A nanobody against a Pseudomonadota ABM domain

The surface this nanobody covers is mostly beta strand, with part of a helix alongside. It belongs to an ABM domain-containing protein from Pseudomonadota, and it mixes aromatic rings and valines with several glutamates.

Target sequence: MPTVQLTGYIDVPENLLNEVLQALPDHVHNTRAEPGCLAFNVTQQTDRPTRFDVTEQFIDRQAFESHQQRVRLSDWGRLTVDVERYYEVTEHPSED

Starting nanobody: EVQLVESGGGLVQPGGSLRLSCAASGFFFEYSLMSWVRQAPGKGLEWVATINAGGSYKDYVDSVKGRFTISRDNAKKSLYLQMNSLRAEDTAVYYCAKVNPFSKEIDSRGQGTLVTVSS

A model of the two together, with the target as the first chain:
């Protein structure tokens, strides 16, 4: 099964920044606890505090899509509905 | 492989309307930054509009603001451009483009659909 990698960034509206920062640790924790999550990182940029770099890796497409659906239905999804997302998503063949 | 297929072009009188469609396959369309670009006869590519994955951000070149609307349907893996109040200077081949979110350069585009605005 090919793994799925997401790289990119999000732009958080200034008026949501504090709420996003407060909710982010739980979002990261919950995502990393998903069975198919291999990596999940969200890092606030130093020079642009409203922009967060995102890297994600999931064991397969089903795990990636399950993650996306869980997020859509979550409190995080509701909080971040207006967050601009800029992603590149790719599949990588498994050599094993 | 990335495939983008534009449709909906044609001949229309000034002041008329057209809706362009783009069918996407071979990539994660629903998570991708997408644009419409156009090329008038004898000219270079001109950026027309951009929409982010969720549709929360849309931007347009000044010459089409208020007349064109970019939209997407992620379930259908489709990108759209509604073009109203068309003018002769809108005559061009219109391309659907997948855009790299870091470089802002076009990663892929289709073969285009011709829009001719002529009386």
């Amino acid at each position: 099964m090919p793994t799925v990698q997401l790289t990119g960034y999000i732009d958080v509206p200034e008026n949501l920044l504090n709420e996003v920062l407060q909710a982010l640790p739980d979002h990261v924790h919950n995502t990393r606890a998903e069975p198919g999550c291999l990596a999940f990182n969200v890092t606030q940029q130093t020079d642009r505090p409203t922009r967060f770099d995102v890297t994600e890796q999931f064991i397969d497409r089903q795990a990636f899509e399950s993650h996306q659906q869980r997020v859509r239905l979550s409190d995080w999804g509701r909080l971040t509905v207006d967050v601009e997302r800029y992603y590149e998503v790719t599949e990588h063949p498994s050599e094993d | 492989e990335v495939q983008l297929v534009e449709s909906g072009g044609g001949l229309v009188q000034p002041g008329g309307s057209l809706r362009l469609s783009c069918a996407a396959s071979g990539f994660f369309f629903e998570y991708s930054l997408m644009s419409w670009v156009r090329q008038a006869p004898g000219k270079g590519l001109e950026w027309v509009a951009t929409i982010n994955a969720g549709g929360s951000y849309k931007d347009y070149v000044d010459s089409v603001k208020g007349r064109f609307t970019i939209s997407r349907d992620n379930a259908k893996k489709s990108l759209y451009l509604q073009m109203n109040s068309l003018r002769a200077e809108d005559t061009a081949v219109y391309y659907c483009a997948k855009v790299n979110p870091f470089s802002k350069e076009i990663d892929s585009r289709g073969q285009g659909t011709l829009v001719t605005v002529s009386s």

Residues are numbered sequentially along each chain, without an antibody numbering scheme. The site spans target strand residues V4, T7 to Y9 and E84 to E91, along with R61, F64 and Q68 on the helix. All structures and binding outcomes here are computed predictions, not measurements. Each variant is made from the running best, initially the starting nanobody, and compared with it.

1. What does N to Y at position 52, in CDR2, do? It gives a far poorer predicted binder. The binder's N52 rests against target Y86, whereas the tyrosine variant has no reliable placement on the target. A large ring may simply not fit here.

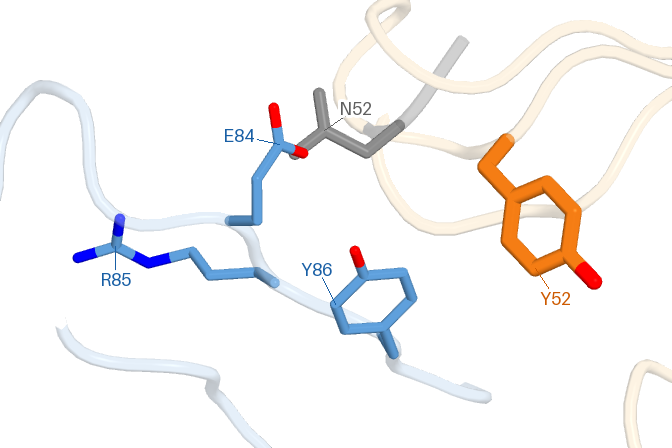
N to Y at position 52 beside target E84, R85 and Y86, with the old side chain gray, the new one orange and target residues blue. The close-ups each come from a single predicted structure, whose polar contacts are dashed; a bond that most other predictions lack is treated as absent in the text.

2. How about S to R at position 32 in CDR1, with P to G at position 101 and F to R at position 102 in CDR3? Predicted binding is much poorer, and the pose becomes uncertain. In the running best, binder S32 grazes target Y87, binder P101 lies against target Y86 and makes a backbone hydrogen bond to Y9, and binder F102 covers target T7, G8 and Y9. Losing proline's rigidity or phenylalanine's flat face could hurt, but the three effects cannot be separated.

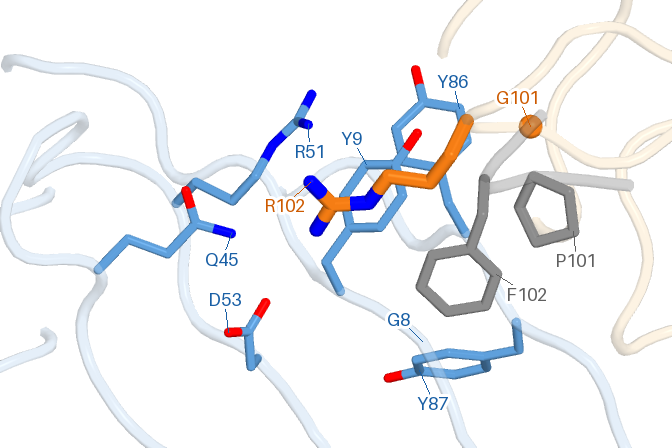
F to R at position 102 and P to G at position 101, overlaid on the earlier pose near target G8, Y9, Y86 and Y87.

3. What follows from Y to R at position 57, in CDR2? This variant is a better predicted binder and becomes the running best. The tyrosine leans on target E84; arginine keeps that contact and adds a salt bridge, the likely source of the gain. A close approach between two negative charges, binder E30 and target E65, also disappears.

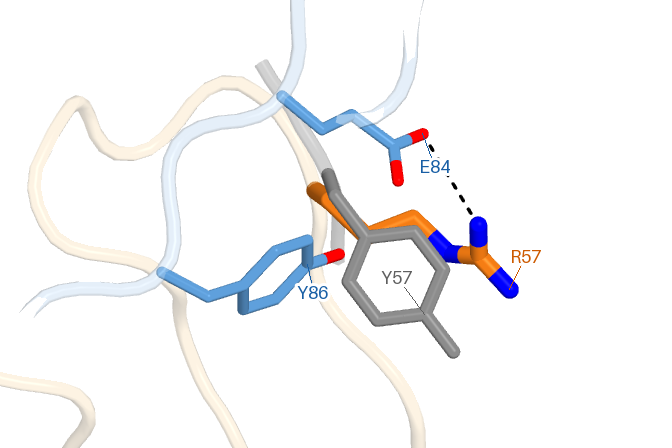
Y to R at position 57, with target E84 and Y86.

4. What happens with F to I at position 28, in CDR1? The result is a far poorer predicted binder. Binder F28 reaches both strand and helix, touching target V4, R61, F64, V89, T90 and E91. Isoleucine leaves no dependable pose, which suggests that a smaller hydrophobic group cannot span this patch.

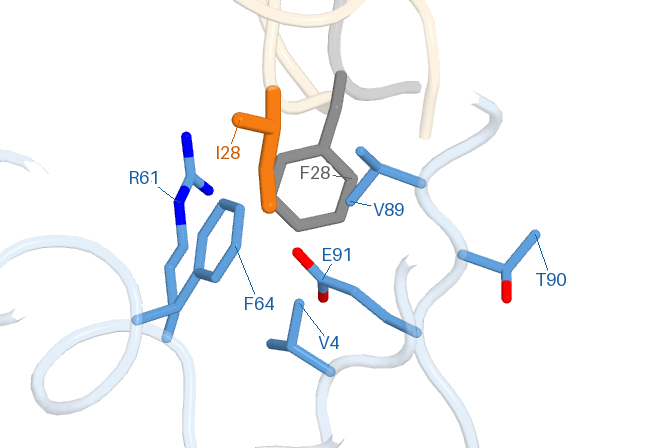
F to I at position 28 among target V4, R61, F64 and V89 to E91.

5. How do N to H at position 52 and R to A at position 57 in CDR2 combine with K to Y at position 104 in CDR3? They make a much poorer predicted binder, with no clear placement. The original side chains supply, respectively, packing against target Y86, the salt bridge to E84 and a hydrogen bond to Y9. Alanine cannot form that bridge, though any of the substitutions could contribute.

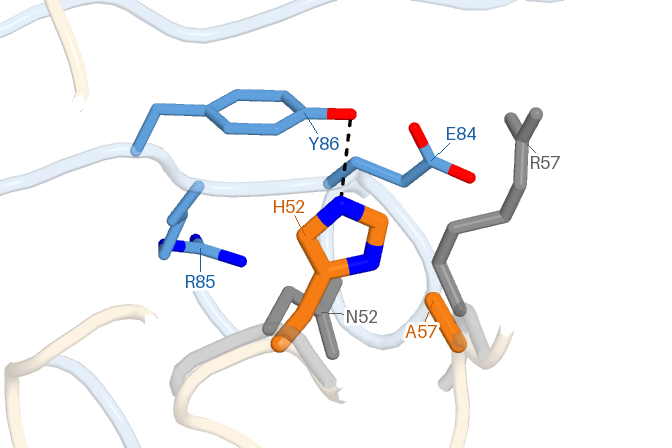
N to H at position 52 and R to A at position 57, near target E84, R85 and Y86.

6. What about V to L at position 99, K to R at position 104 and D to N at position 107, all in CDR3? Together they give a better predicted binder, and all three are carried forward. Binder D107 holds a negative charge near target E88, while the neutral N107 hydrogen bonds to that glutamate. The binder's K98 also regains a salt bridge to it, seen in the starting design. Binder L99 brushes target E88 where valine has no steady contact, and binder R104 keeps the hydrogen bond to target Y9. Relief of repulsion is a plausible explanation, but no substitution is tested alone.

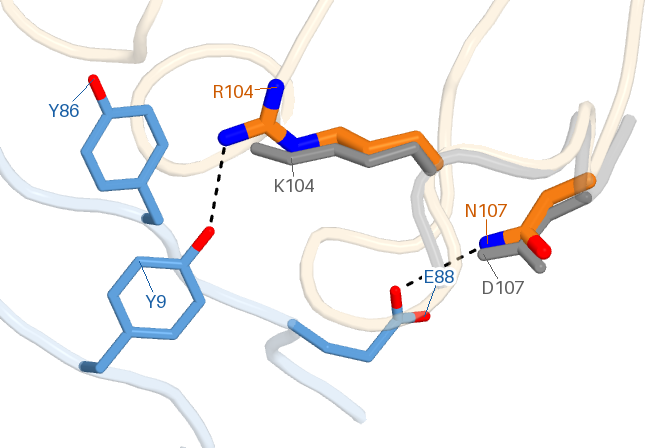
K to R at position 104 and D to N at position 107, with target Y9, Y86 and E88.

7. Where do Y to K at position 31, S to H at position 56 and F to R at position 102, one in each CDR, lead? To a far poorer predicted binder whose pose is unresolved. Beforehand, binder Y31 sits against target F64, Q68, Y87 and V89, binder S56 skims target D82 to E84, and binder F102 covers target T7 to Y9. Trading two rings for flexible, charged chains probably costs packing, although no single cause is isolated.

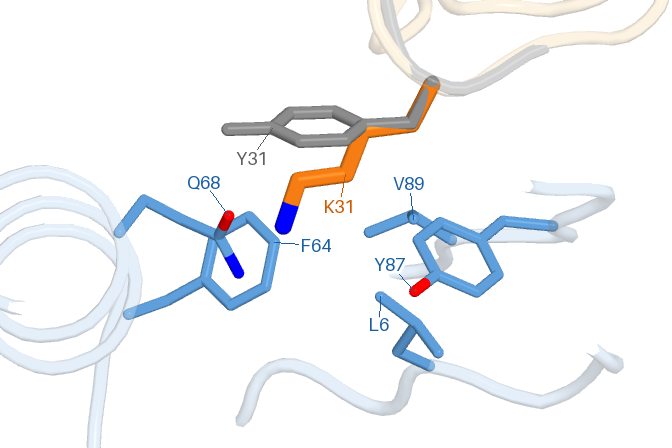
Y to K at position 31, overlaid on the earlier pose with target L6, F64, Q68, Y87 and V89.

8. What is the effect of L to A at position 33, in CDR1? Predicted binding falls sharply. Leucine contacts the ring of target Y86, and the alanine variant cannot be placed with confidence. A methyl group is presumably too short to reach that ring.

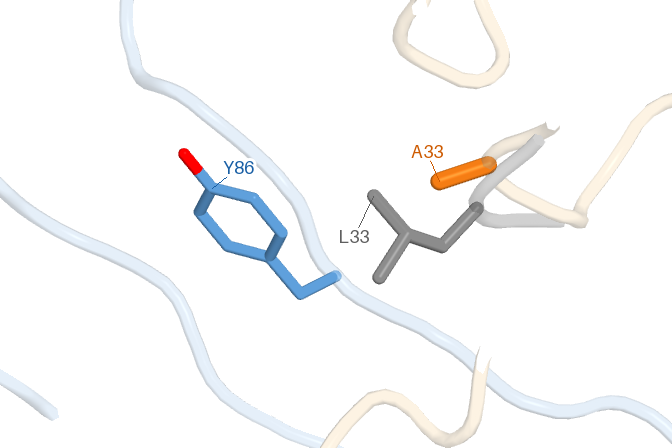
L to A at position 33 beside target Y86.

9. How does N to Y at position 52 fare in the current running best? Again it is a far poorer predicted binder. Asparagine's contact with target Y86 gives way to an uncertain pose, so the substitutions kept so far do not appear to make room for tyrosine.

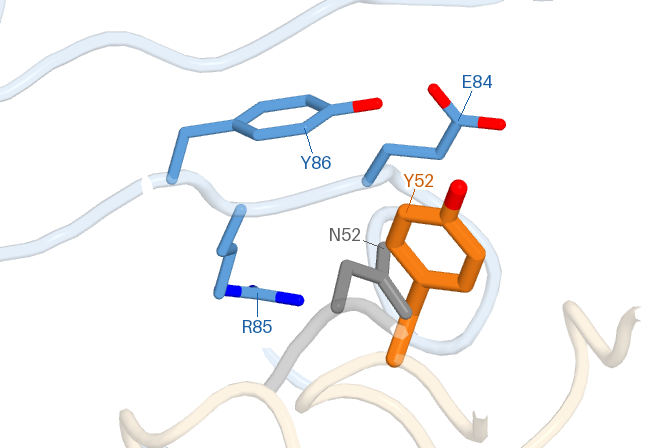
N to Y at position 52, with target E84, R85 and Y86.

10. What does S to E at position 32, in CDR1, bring? A much poorer predicted binder. Serine only grazes target Y87, while glutamate presses against target E88 and hydrogen bonds to the backbone of V89. The added contacts do not explain the loss by themselves; placing one acid beside another may outweigh them.

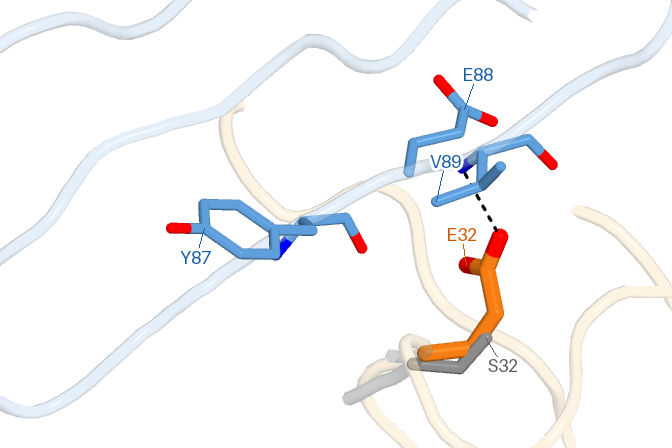
S to E at position 32 near target Y87, E88 and V89.

11. And F to G at position 28, in CDR1? This is a far poorer predicted binder, without a settled pose. Glycine removes the whole side chain from the patch around target V4, F64 and V89. Together with the isoleucine result, this points to a need for a broad ring.

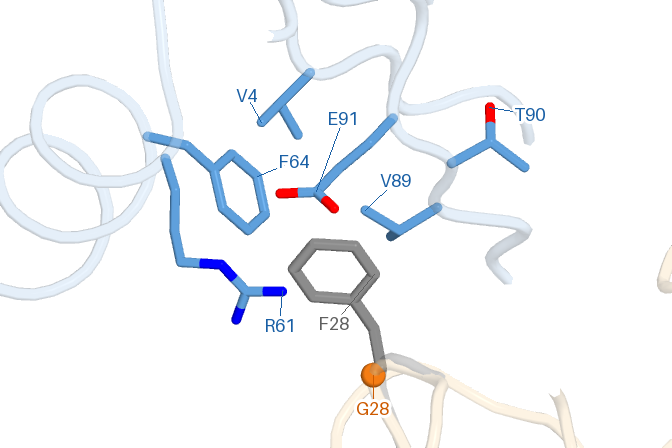
F to G at position 28, overlaid on the earlier pose with target V4, R61, F64 and V89 to E91.

12. What comes of Y to I at position 31, in CDR1? The variant is predicted to bind much more poorly. Tyrosine lies against target F64, Q68, Y87 and V89, but no trustworthy arrangement emerges with isoleucine. A short, branched chain likely cannot match the ring's reach among these aromatic neighbours.

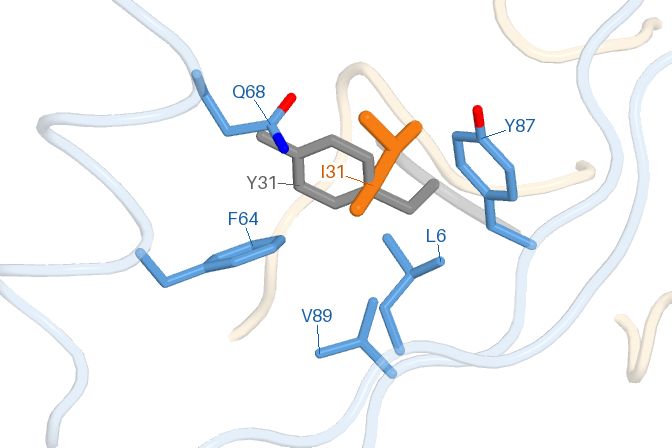
Y to I at position 31 among target L6, F64, Q68, Y87 and V89.

13. How does the design respond to L to V at position 33, S to T at position 56 and P to G at position 101, across the three CDRs? It becomes a far poorer predicted binder with no firm placement. Binder L33 and P101 both contact target Y86, the proline also meeting Y9, Y87 and E88, while binder S56 makes only glancing contact. Weaker packing around target Y86 or a looser CDR3 could be responsible.

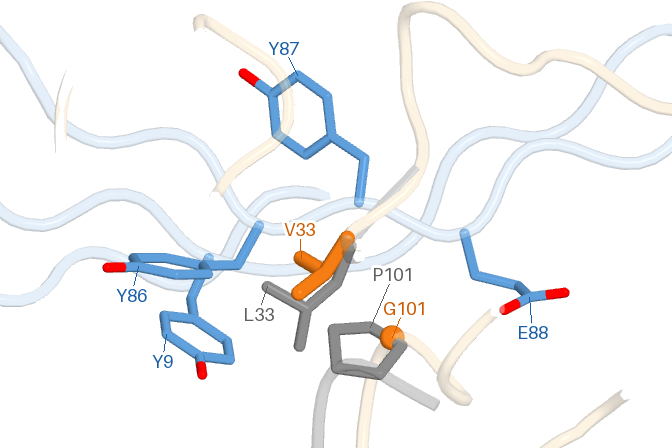
P to G at position 101 and L to V at position 33, overlaid on the earlier pose with target Y9 and Y86 to E88.

14. What about R to V at position 104, in CDR3? Predicted binding is far poorer, and the pose is unreliable. Lysine and arginine at this position both hydrogen bond to target Y9. Valine's side chain is short and has no donor, which probably explains the drop.

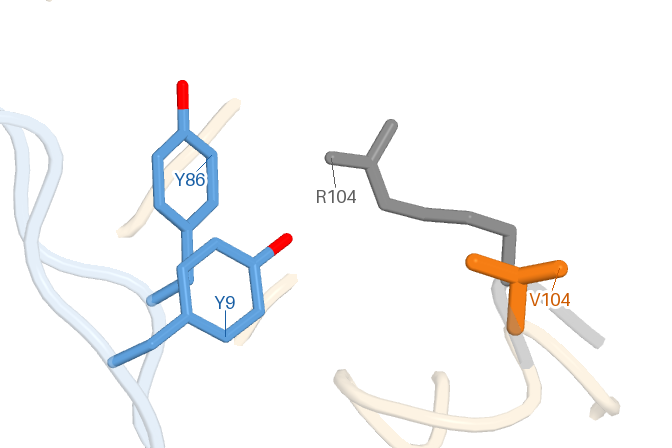
R to V at position 104, with target Y9 and Y86.

15. What does A to G at position 53, in CDR2, change? It yields a better predicted binder, which becomes the running best. Either residue only brushes target R85, but with glycine the neighbouring binder N52 gains a hydrogen bond to that arginine's backbone. Glycine may let the loop settle into a more suitable shape.

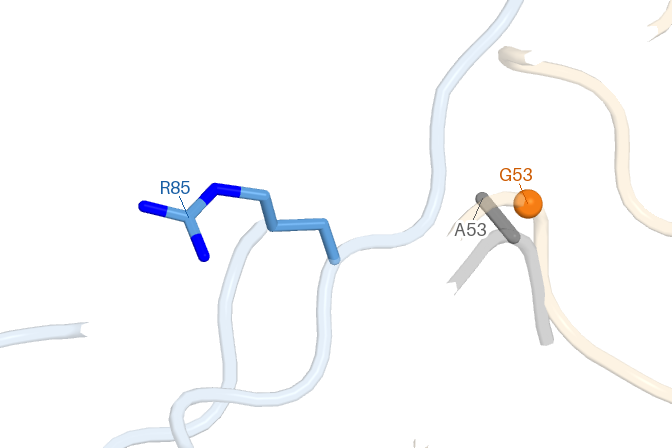
A to G at position 53 beside target R85.

16. What results from N to V at position 52 in CDR2, with P to R at position 101 and R to E at position 104 in CDR3? A much poorer predicted binder, lacking a convincing pose. Valine cannot reproduce asparagine's side-chain hydrogen bonding near target R85, arginine replaces a compact proline lying along target Y86 to E88, and glutamate reverses the charge next to target Y9. Their individual shares are unknown.

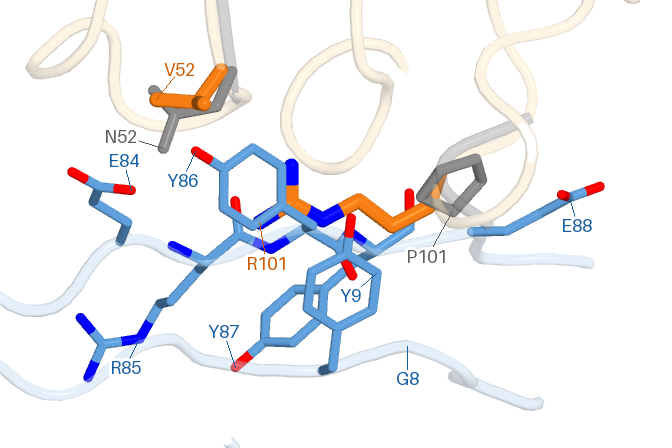
P to R at position 101 and N to V at position 52, overlaid on the earlier pose with target G8, Y9 and E84 to E88.

The best design overall is variant 15, which carries G53, R57, L99, R104 and N107. It is a far better predicted binder than the start, and its interface is modelled with confidence.

Final sequence: EVQLVESGGGLVQPGGSLRLSCAASGFFFEYSLMSWVRQAPGKGLEWVATINGGGSRKDYVDSVKGRFTISRDNAKKSLYLQMNSLRAEDTAVYYCAKLNPFSREINSRGQGTLVTVSS

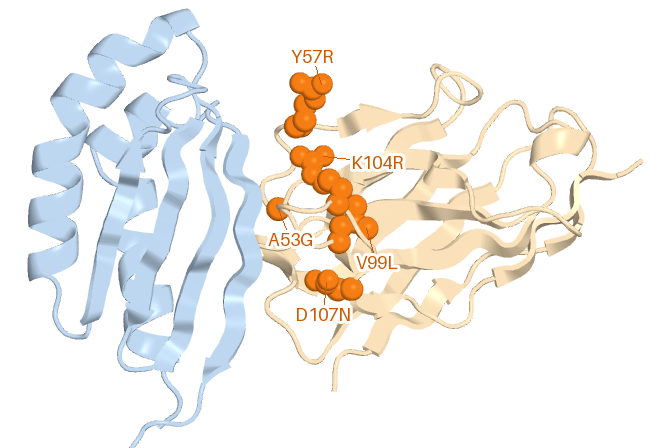
The whole final complex, with the target pale blue, the binder pale orange and side chains that differ from the start as orange spheres.

Against this target, the predictions favor aromatic rings at binder positions 28 and 31, where strand meets helix. Around target Y86 they favor the binder's L33 and a compact, polar N52 with glycine beside it. Binder P101 and F102 also lie along the strands, though they are only ever changed alongside other residues.

For the polar contacts, the predictions favor a long hydrogen bond donor at binder position 104, facing target Y9, and positive charges facing the glutamates: binder R57 at target E84, and binder K98 at target E88. A neutral residue at binder position 107 may help, although its hydrogen bond is not seen in the final model. The changes to avoid are smaller side chains at binder positions 28, 31 and 33, tyrosine at 52, valine at 104, and glutamate at 32, next to target E88.